Mutating a minibinder against glycine cleavage H-protein

The target, glycine cleavage H-protein from Lactobacillaceae: MDNEMSYFWQEKLANGHTRIGLNDTGRQETGDIAFIDFPDNLKRLQIGQTLLSLESDKTVLELPAPITGELVQINPRLKTHPADLNSSDPAKNWIAEVK

The starting binder, 94 residues long: SRRRRAEEAREQIRRLLLQLLFHRRNPPEPDPRENYARRIRVYEEMLKIIEDILEDIENGDEEEADDLEEFLRSLREYLKKAKERYERLLEELQ

The target site centres on strands bearing nonpolar Ala34, Phe35 and Val60 among acidic Asp37, Glu55 and Glu62, with Lys79 to Pro82 alongside. The binder meets it mainly with helices 1 and 3, while helix 2 supplies a hydrogen bond. All structures and outcomes here are computed, not measured. Each trial mutates the current lead, the best binder so far, beginning with the starting design.

1. Would you keep the R14K/R39N/D67E variant or drop it? Result: Drop it; predicted binding suffers. In the current lead, Arg14 forms a salt bridge with target Asp37, Arg39 grazes target Val60, and Asp67 rests against target Thr80 and His81. The variant cannot be placed reliably, and since positions 14 and 67 keep their charges, the cause is unclear.

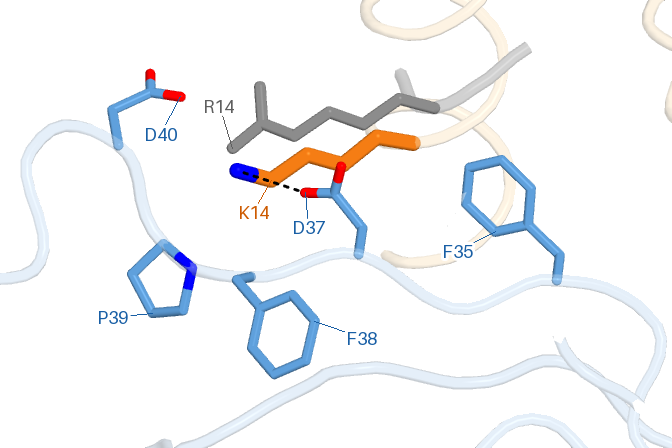
R14K near target Phe35, Asp37 and Asp40, with the old side chain gray, the new one orange and target residues blue. In every panel, a dashed line is a polar contact in that particular model; the text goes by what most predictions agree on, which may be fewer bonds.

2. Would R24F/F71E/Y78Q help or hurt the interaction with the target? Result: Hurt, and badly, by prediction. Binder Arg24 hydrogen-bonds to target Thr59 and the Val60 backbone, which a phenylalanine side chain cannot do. The binder also gives up the rings of Phe71, against target Phe35, and Tyr78, against target Ala34 and Glu55. No dependable pose emerges, and any of these losses could be responsible.

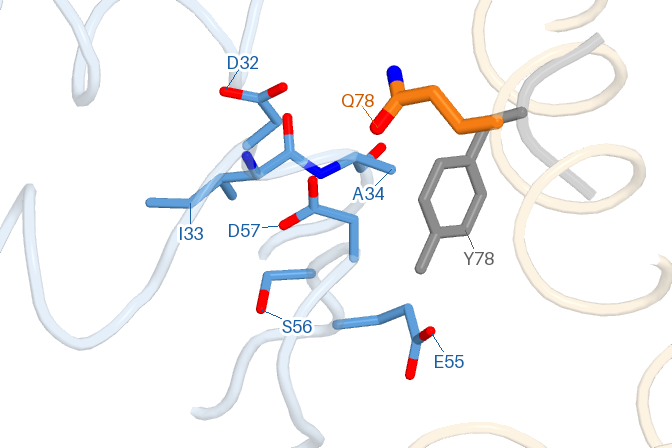
Y78Q, overlaid on the earlier design's pose, near target Ala34, Glu55 and Ser56.

3. Judge the R3W/R14H variant: does binding to the target drop? Result: Yes, computed binding drops sharply. Binder Arg3 has no lasting contact, so suspicion falls on position 14, where a shorter, mostly neutral histidine would be a poor partner for target Asp37. The variant's placement is too uncertain to confirm this.

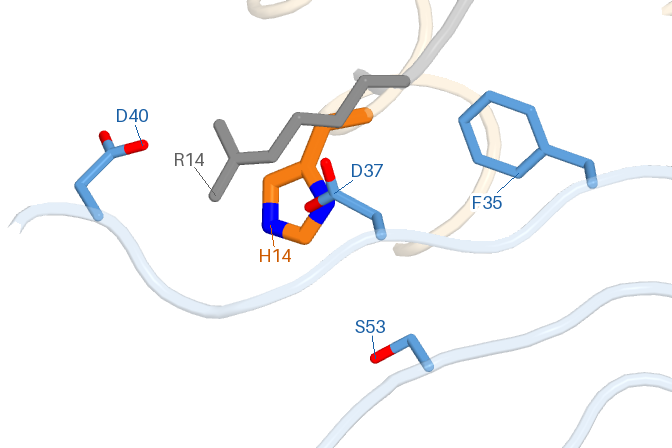
R14H near target Phe35, Asp37 and Asp40.

4. Could you tell me whether R39L/Y43F improves affinity for the target? Result: No, predicted affinity drops steeply. Binder Arg39 only brushes target Val60, but Tyr43 hydrogen-bonds to target Glu55 through the hydroxyl that phenylalanine lacks. That loss is a plausible cause, though the mutations come together and give no trustworthy complex.

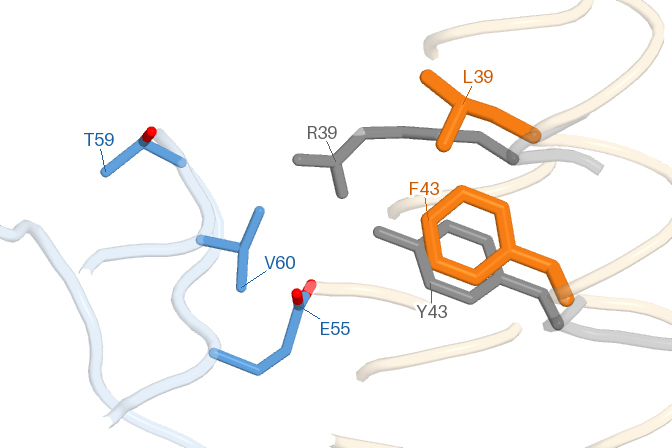
Y43F and R39L, overlaid on the earlier design's pose, near target Glu55, Thr59 and Val60.

5. Would you keep the R10F/F71W variant or drop it? Result: Drop it; modelled binding weakens. Binder Arg10 lies against target Phe35 and Lys79, and binder Phe71 against target Phe35, Thr80 and Pro82. Tryptophan may be too bulky for the latter spot, but without a reliable pose neither mutation can be singled out.

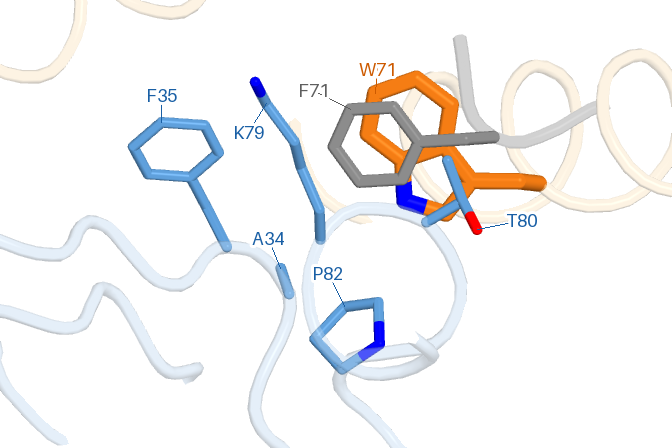
F71W near target Phe35, Thr80 and Pro82.

6. Would I13V/R14Q/R24D help or hurt the interaction? Result: Hurt; the predicted loss is large. Binder Ile13 touches target Phe35, Arg14 pairs with target Asp37, and Arg24 bonds to target Thr59 and Val60. The variant's contacts are uncertain, but removing two positive charges and adding a negative one probably suits this acidic surface poorly.

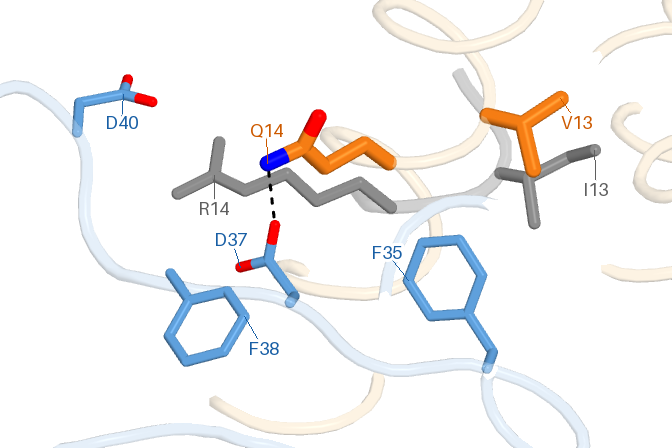
R14Q and I13V near target Phe35 and Asp37.

7. Judge the L17A/Y78F variant: does binding drop? Result: Yes, it is expected to drop a long way. Alanine removes most of the binder side chain lying on target Phe35 and Glu55, while phenylalanine cannot repeat the hydrogen bonds from binder Tyr78 to target Glu55 and Ser56. Both losses may matter; no convincing pose is found.

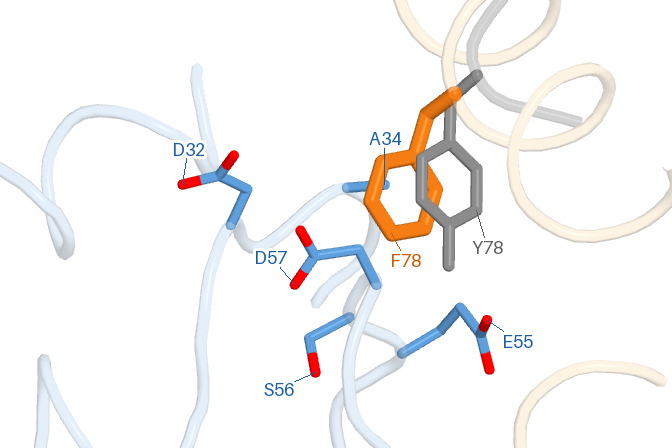
Y78F, overlaid on the earlier design's pose, near target Ala34, Glu55 and Ser56.

8. Could you tell me whether E7D/E63P/Y78H/A82K improves affinity? Result: Yes, predicted affinity improves greatly, and this variant becomes the current lead. Where binder Ala82 had no regular contact, Lys82 forms a salt bridge with target Glu55, bonds to the target's Ser56 backbone and leans on its Asp57. Binder His78 keeps tyrosine's packing and its bond to target Glu55, though not the bond to Ser56. Binder Asp7 retains the salt bridge to target Lys79, and the binder's Pro63 sits in a loop off the interface.

Elsewhere, binder Leu17 and Leu20 gain contact with target Ser53 and Val60 respectively, while binder Arg14 leaves target Phe35. A new positive charge among acidic residues is an appealing explanation, but no variant isolates it.

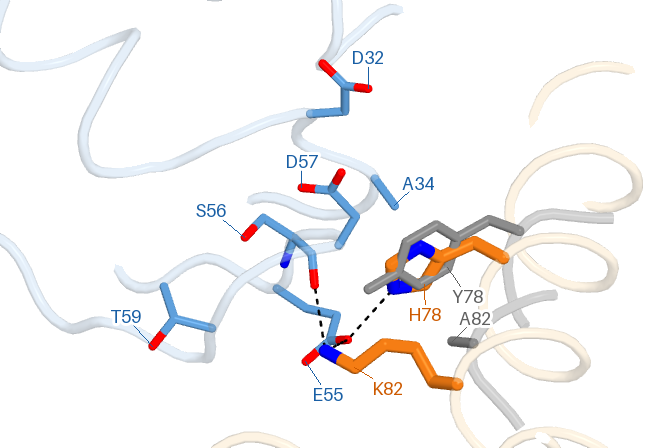
Y78H and A82K near target Glu55, Ser56 and Asp57.

9. Would you keep the E11K/R14L/F71Y/R85Q variant or drop it? Result: Drop it; computed binding suffers heavily. Binder Lys11 replaces a like-charge approach to target Asp40 with salt bridges to target Asp37 and Asp40, but binder Leu14 forfeits bridges to that same pair. The binder also loses contact with target Phe35 at position 71, a bond to the target's Asp57 backbone at position 85, and further contacts along helix 1. The losses apparently outweigh the gain.

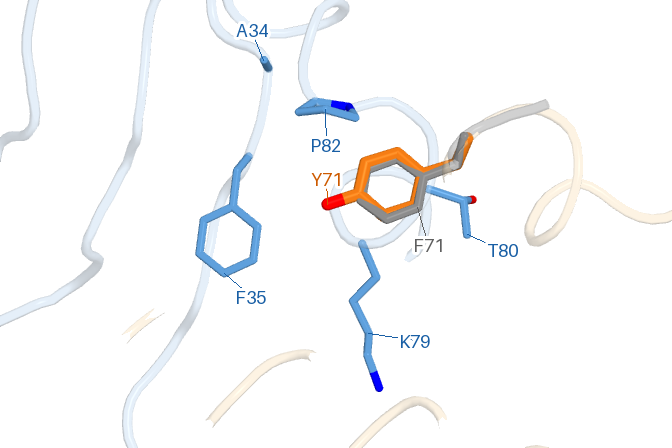
F71Y near target Phe35, Thr80 and Pro82.

10. Would L21K/F71P/H78S help or hurt the interaction? Result: Hurt, severely, in the prediction. Lysine puts a charge where binder Leu21 covers target Val60 to Glu62, proline risks distorting helix 3, and serine removes the ring beside target Ala34 and Glu55. Each could contribute, and the variant has no well-defined pose.

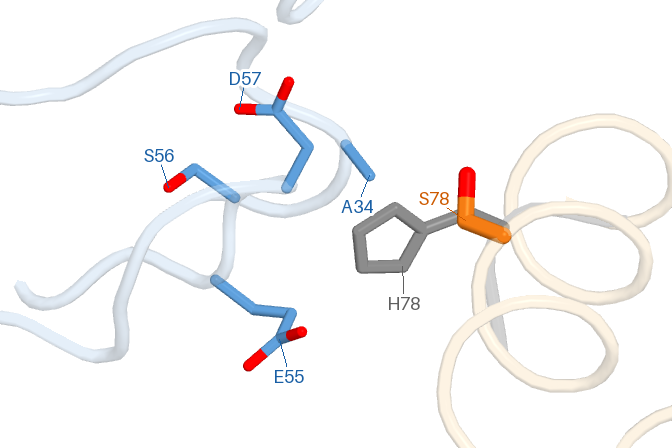
H78S, overlaid on the earlier design's pose, near target Ala34 and Glu55.

11. Judge the R10F/R24K variant: does binding drop? Result: No, predicted binding climbs, making this the current lead. Binder Phe10 keeps arginine's packing against target Phe35 and Lys79 but loses a bond to the target's Ile36 backbone. Binder Lys24 still bonds to target Thr59 and regains a bond to the target's Val60 backbone, while binder Asp67 slips off target Thr80. Either mutation may help. Since R10F is tolerated here, F71W looks the likelier problem in trial 5, although the background differs.

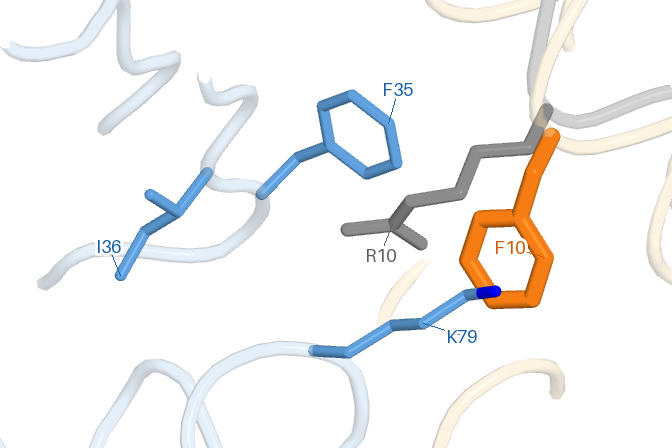
R10F near target Phe35, Ile36 and Lys79.

12. Could you tell me whether L17Q/K24A/Y43R/H78Q improves affinity? Result: No, modelled affinity falls sharply. Binder Leu17 sits against target Phe35, Val60 and Ser53 to Glu55, a partly nonpolar patch that glutamine may suit poorly. Alanine removes binder Lys24's hydrogen bonds, and the other mutations replace two rings near target Glu55. The complex is too uncertain to divide the blame.

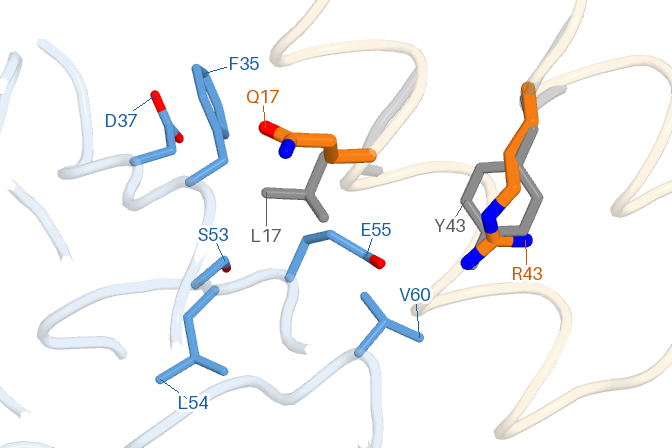
L17Q and Y43R, overlaid on the earlier design's pose, near target Phe35, Glu55 and Val60.

13. Would you keep the R14H/Y43H/H78R/R85K variant or drop it? Result: Drop it; predicted binding is much weaker. In the current lead, Arg14 bridges target Asp37 and Asp40, Tyr43 and His78 adjoin target Glu55, and Arg85 bonds to the target's Asp57 backbone. Losing charge at position 14 is again a suspect, but the new contacts cannot be established.

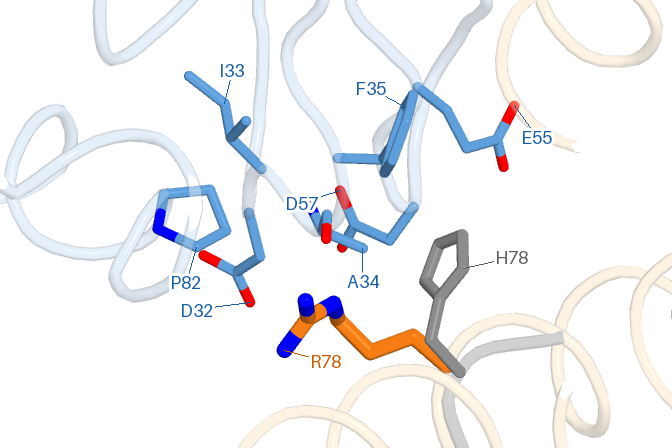
H78R, overlaid on the earlier design's pose, near target Ala34, Glu55 and Asp57.

14. Would L17Y/L20Y/R39N help or hurt the interaction? Result: Hurt, by a wide computed margin. Binder Tyr17 keeps target Phe35 and adds a bond to the target's Glu55 backbone, yet all three mutated positions lose touch with target Val60. Binder Ile13 also leaves target Phe35, and binder Leu21 leaves target Leu61 and Glu62. The larger rings may prop helix 1 away from the strands.

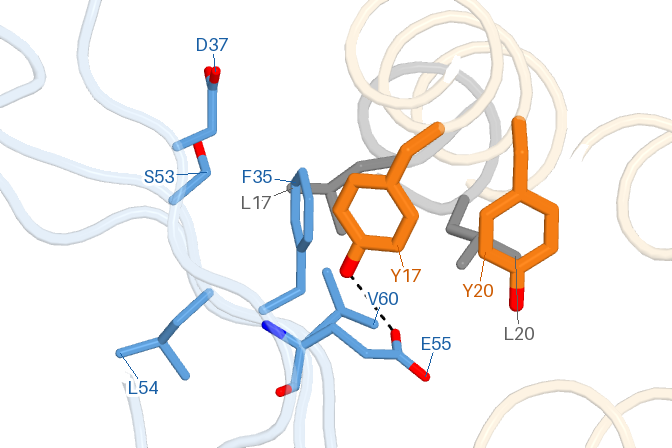
L17Y and L20Y near target Phe35, Glu55 and Val60.

15. Judge the F10M/L17E/F71L/R85G variant: does binding drop? Result: Yes, predicted binding drops steeply. Binder Glu17 would bring a negative charge beside target Phe35 and Glu55, probably a poor match for both. The binder also loses two rings that touch target Phe35, and the side chain bonding to the target's Asp57 backbone. No reliable pose is available to separate these effects.

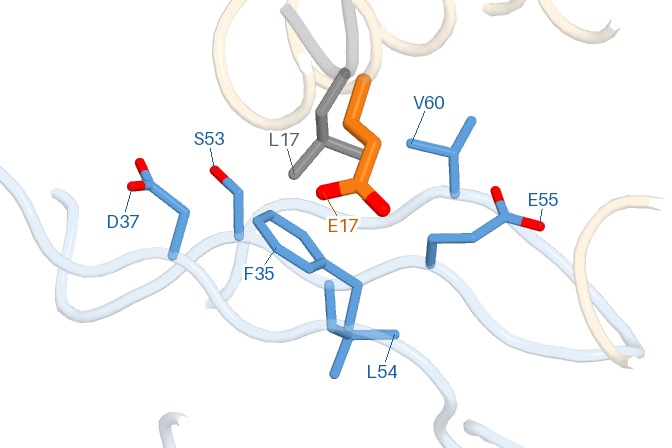
L17E, overlaid on the earlier design's pose, near target Phe35, Glu55 and Val60.

16. Could you tell me whether R14K/L17V/L18H improves affinity? Result: Yes, computed affinity improves, and the variant becomes the current lead. Binder Lys14 preserves the salt bridges to target Asp37 and Asp40, and binder His18 adds a hydrogen bond to target Asp37 where leucine had no lasting contact. Binder Val17 touches only target Phe35, so the added bond may offset reduced packing. Lysine is evidently acceptable at position 14 in this setting, despite trial 1.

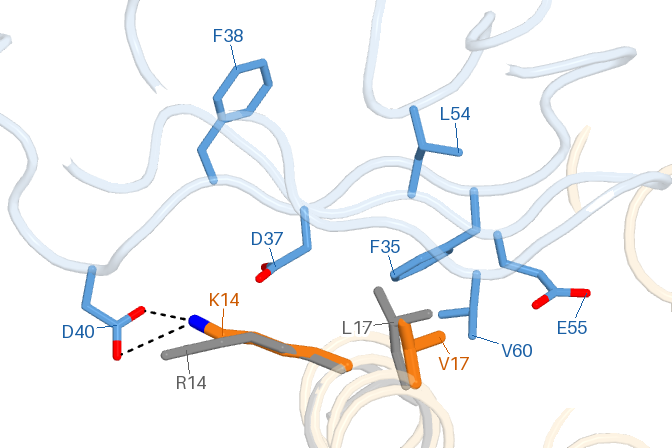
L17V and R14K near target Phe35, Asp37 and Asp40.

17. Would you keep the F10I/R25G/Y43P/L75Y variant or drop it? Result: Drop it; modelled binding suffers greatly. Binder Ile10 only skims target Lys79, Gly25 loses the salt bridge to target Glu62, and Pro43 loses the bond to target Glu55. Binder Tyr75 gains a bond to that glutamate, but the pose shifts, with binder Leu20 and Leu21 losing contacts as its Lys14 and Phe22 gain others. Glycine and proline may also destabilize their helices.

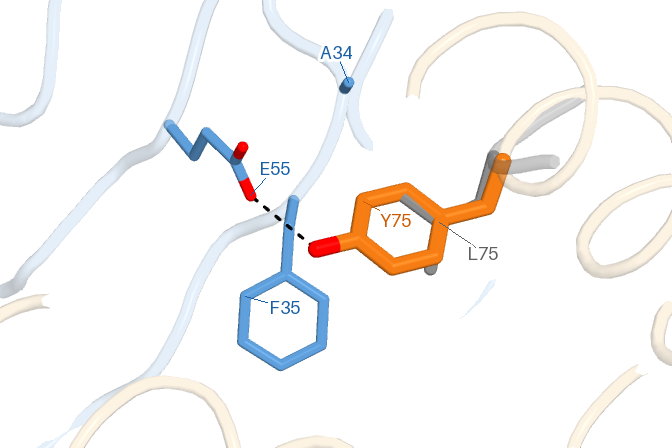
L75Y near target Ala34, Phe35 and Glu55.

18. Would K14E/K24R/F71A/L75V help or hurt the interaction? Result: Hurt; a large loss is predicted. Binder Glu14 would face like charges at target Asp37 and Asp40, and smaller side chains at binder positions 71 and 75 would cover less of target Phe35. These seem likelier causes than restoring the original arginine at 24, though the variant's placement is unresolved.

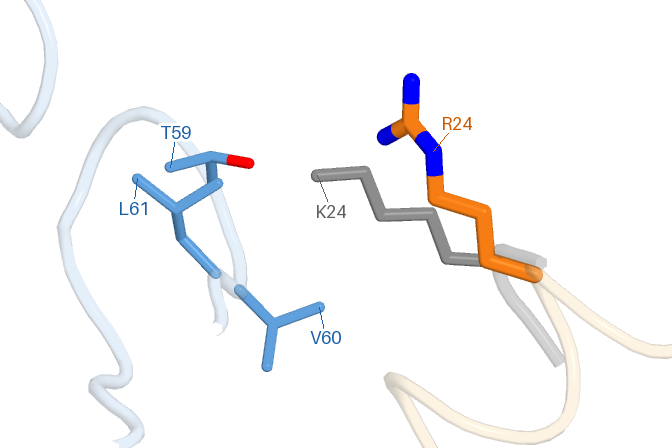
K24R, overlaid on the earlier design's pose, near target Thr59, Val60 and Leu61.

19. Judge the I13V/P28G/E45Q/I49V variant: does binding drop? Result: No, predicted binding climbs, and this becomes the current lead. Binder Val13 rests on target Phe35 as isoleucine did. Binder position 28, in a loop, and positions 45 and 49, in helix 2, make no consistent target contact before or after. The contacts do not explain the gain.

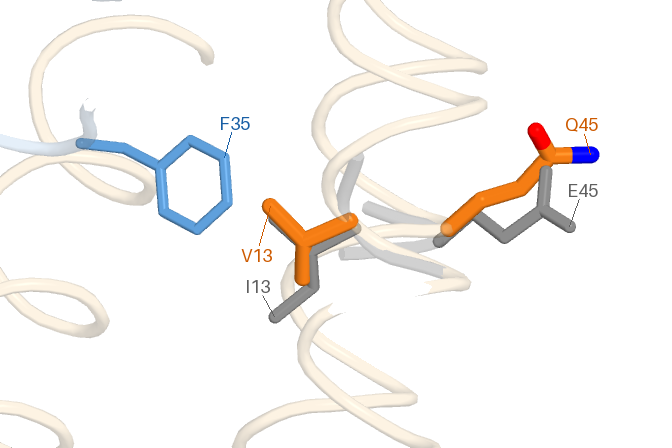
I13V and E45Q, shown with target Phe35.

The best design overall comes from trial 19 and carries the mutations of trials 8, 11, 16 and 19. Its interface is modelled with confidence, and it is predicted to bind far better than the starting design.

Its sequence: SRRRRADEAFEQVKRLVHQLLFHKRNPGEPDPRENYARRIRVYEQMLKVIEDILEDIENGDEPEADDLEEFLRSLREHLKKKKERYERLLEELQ

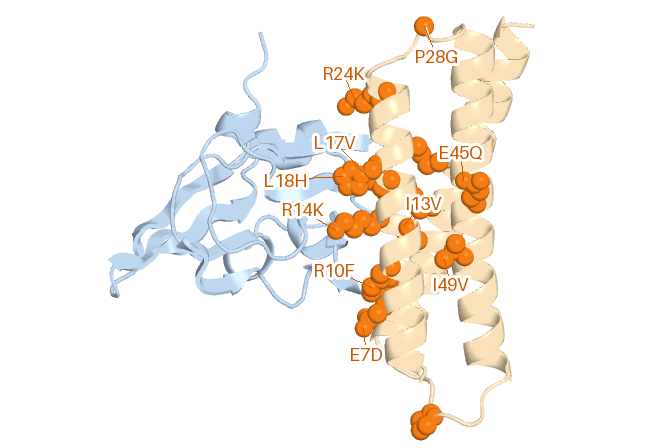
The whole final complex, with the target pale blue, the binder pale orange and side chains that differ from the start as orange spheres.

What does this target want from a binder? The predictions favor a nonpolar centre of moderately sized side chains: binder Val13, Val17 and Leu75 on target Phe35, and binder Leu20 and Leu21 on target Val60. Beside these, binder Phe10 covers target Lys79, and binder Phe71 covers target Thr80 and Pro82.

Around that centre, they favor positive charges and hydrogen-bond donors facing the target's acids and backbone. Binder Lys14 pairs with target Asp37 and Asp40, with binder His18 also bonding to the former. Binder Tyr43, His78 and Lys82 converge on target Glu55. Binder Arg25 pairs with target Glu62, binder Lys24 bonds to target Thr59 and Val60, and binder Arg85 reaches the target's Asp57 backbone. Acidic side chains have a place at binder positions 7 and 67, opposite target Lys79 and His81.

The predictions disfavor variants that remove the positive charge at binder position 14, put alanine, tyrosine or a polar side chain at 17, replace Tyr43 or Phe71, remove the hydrogen-bond donor at 24 or 78, or add proline or glycine within a helix. Because every trial combines mutations, these preferences are inferred from patterns across variants.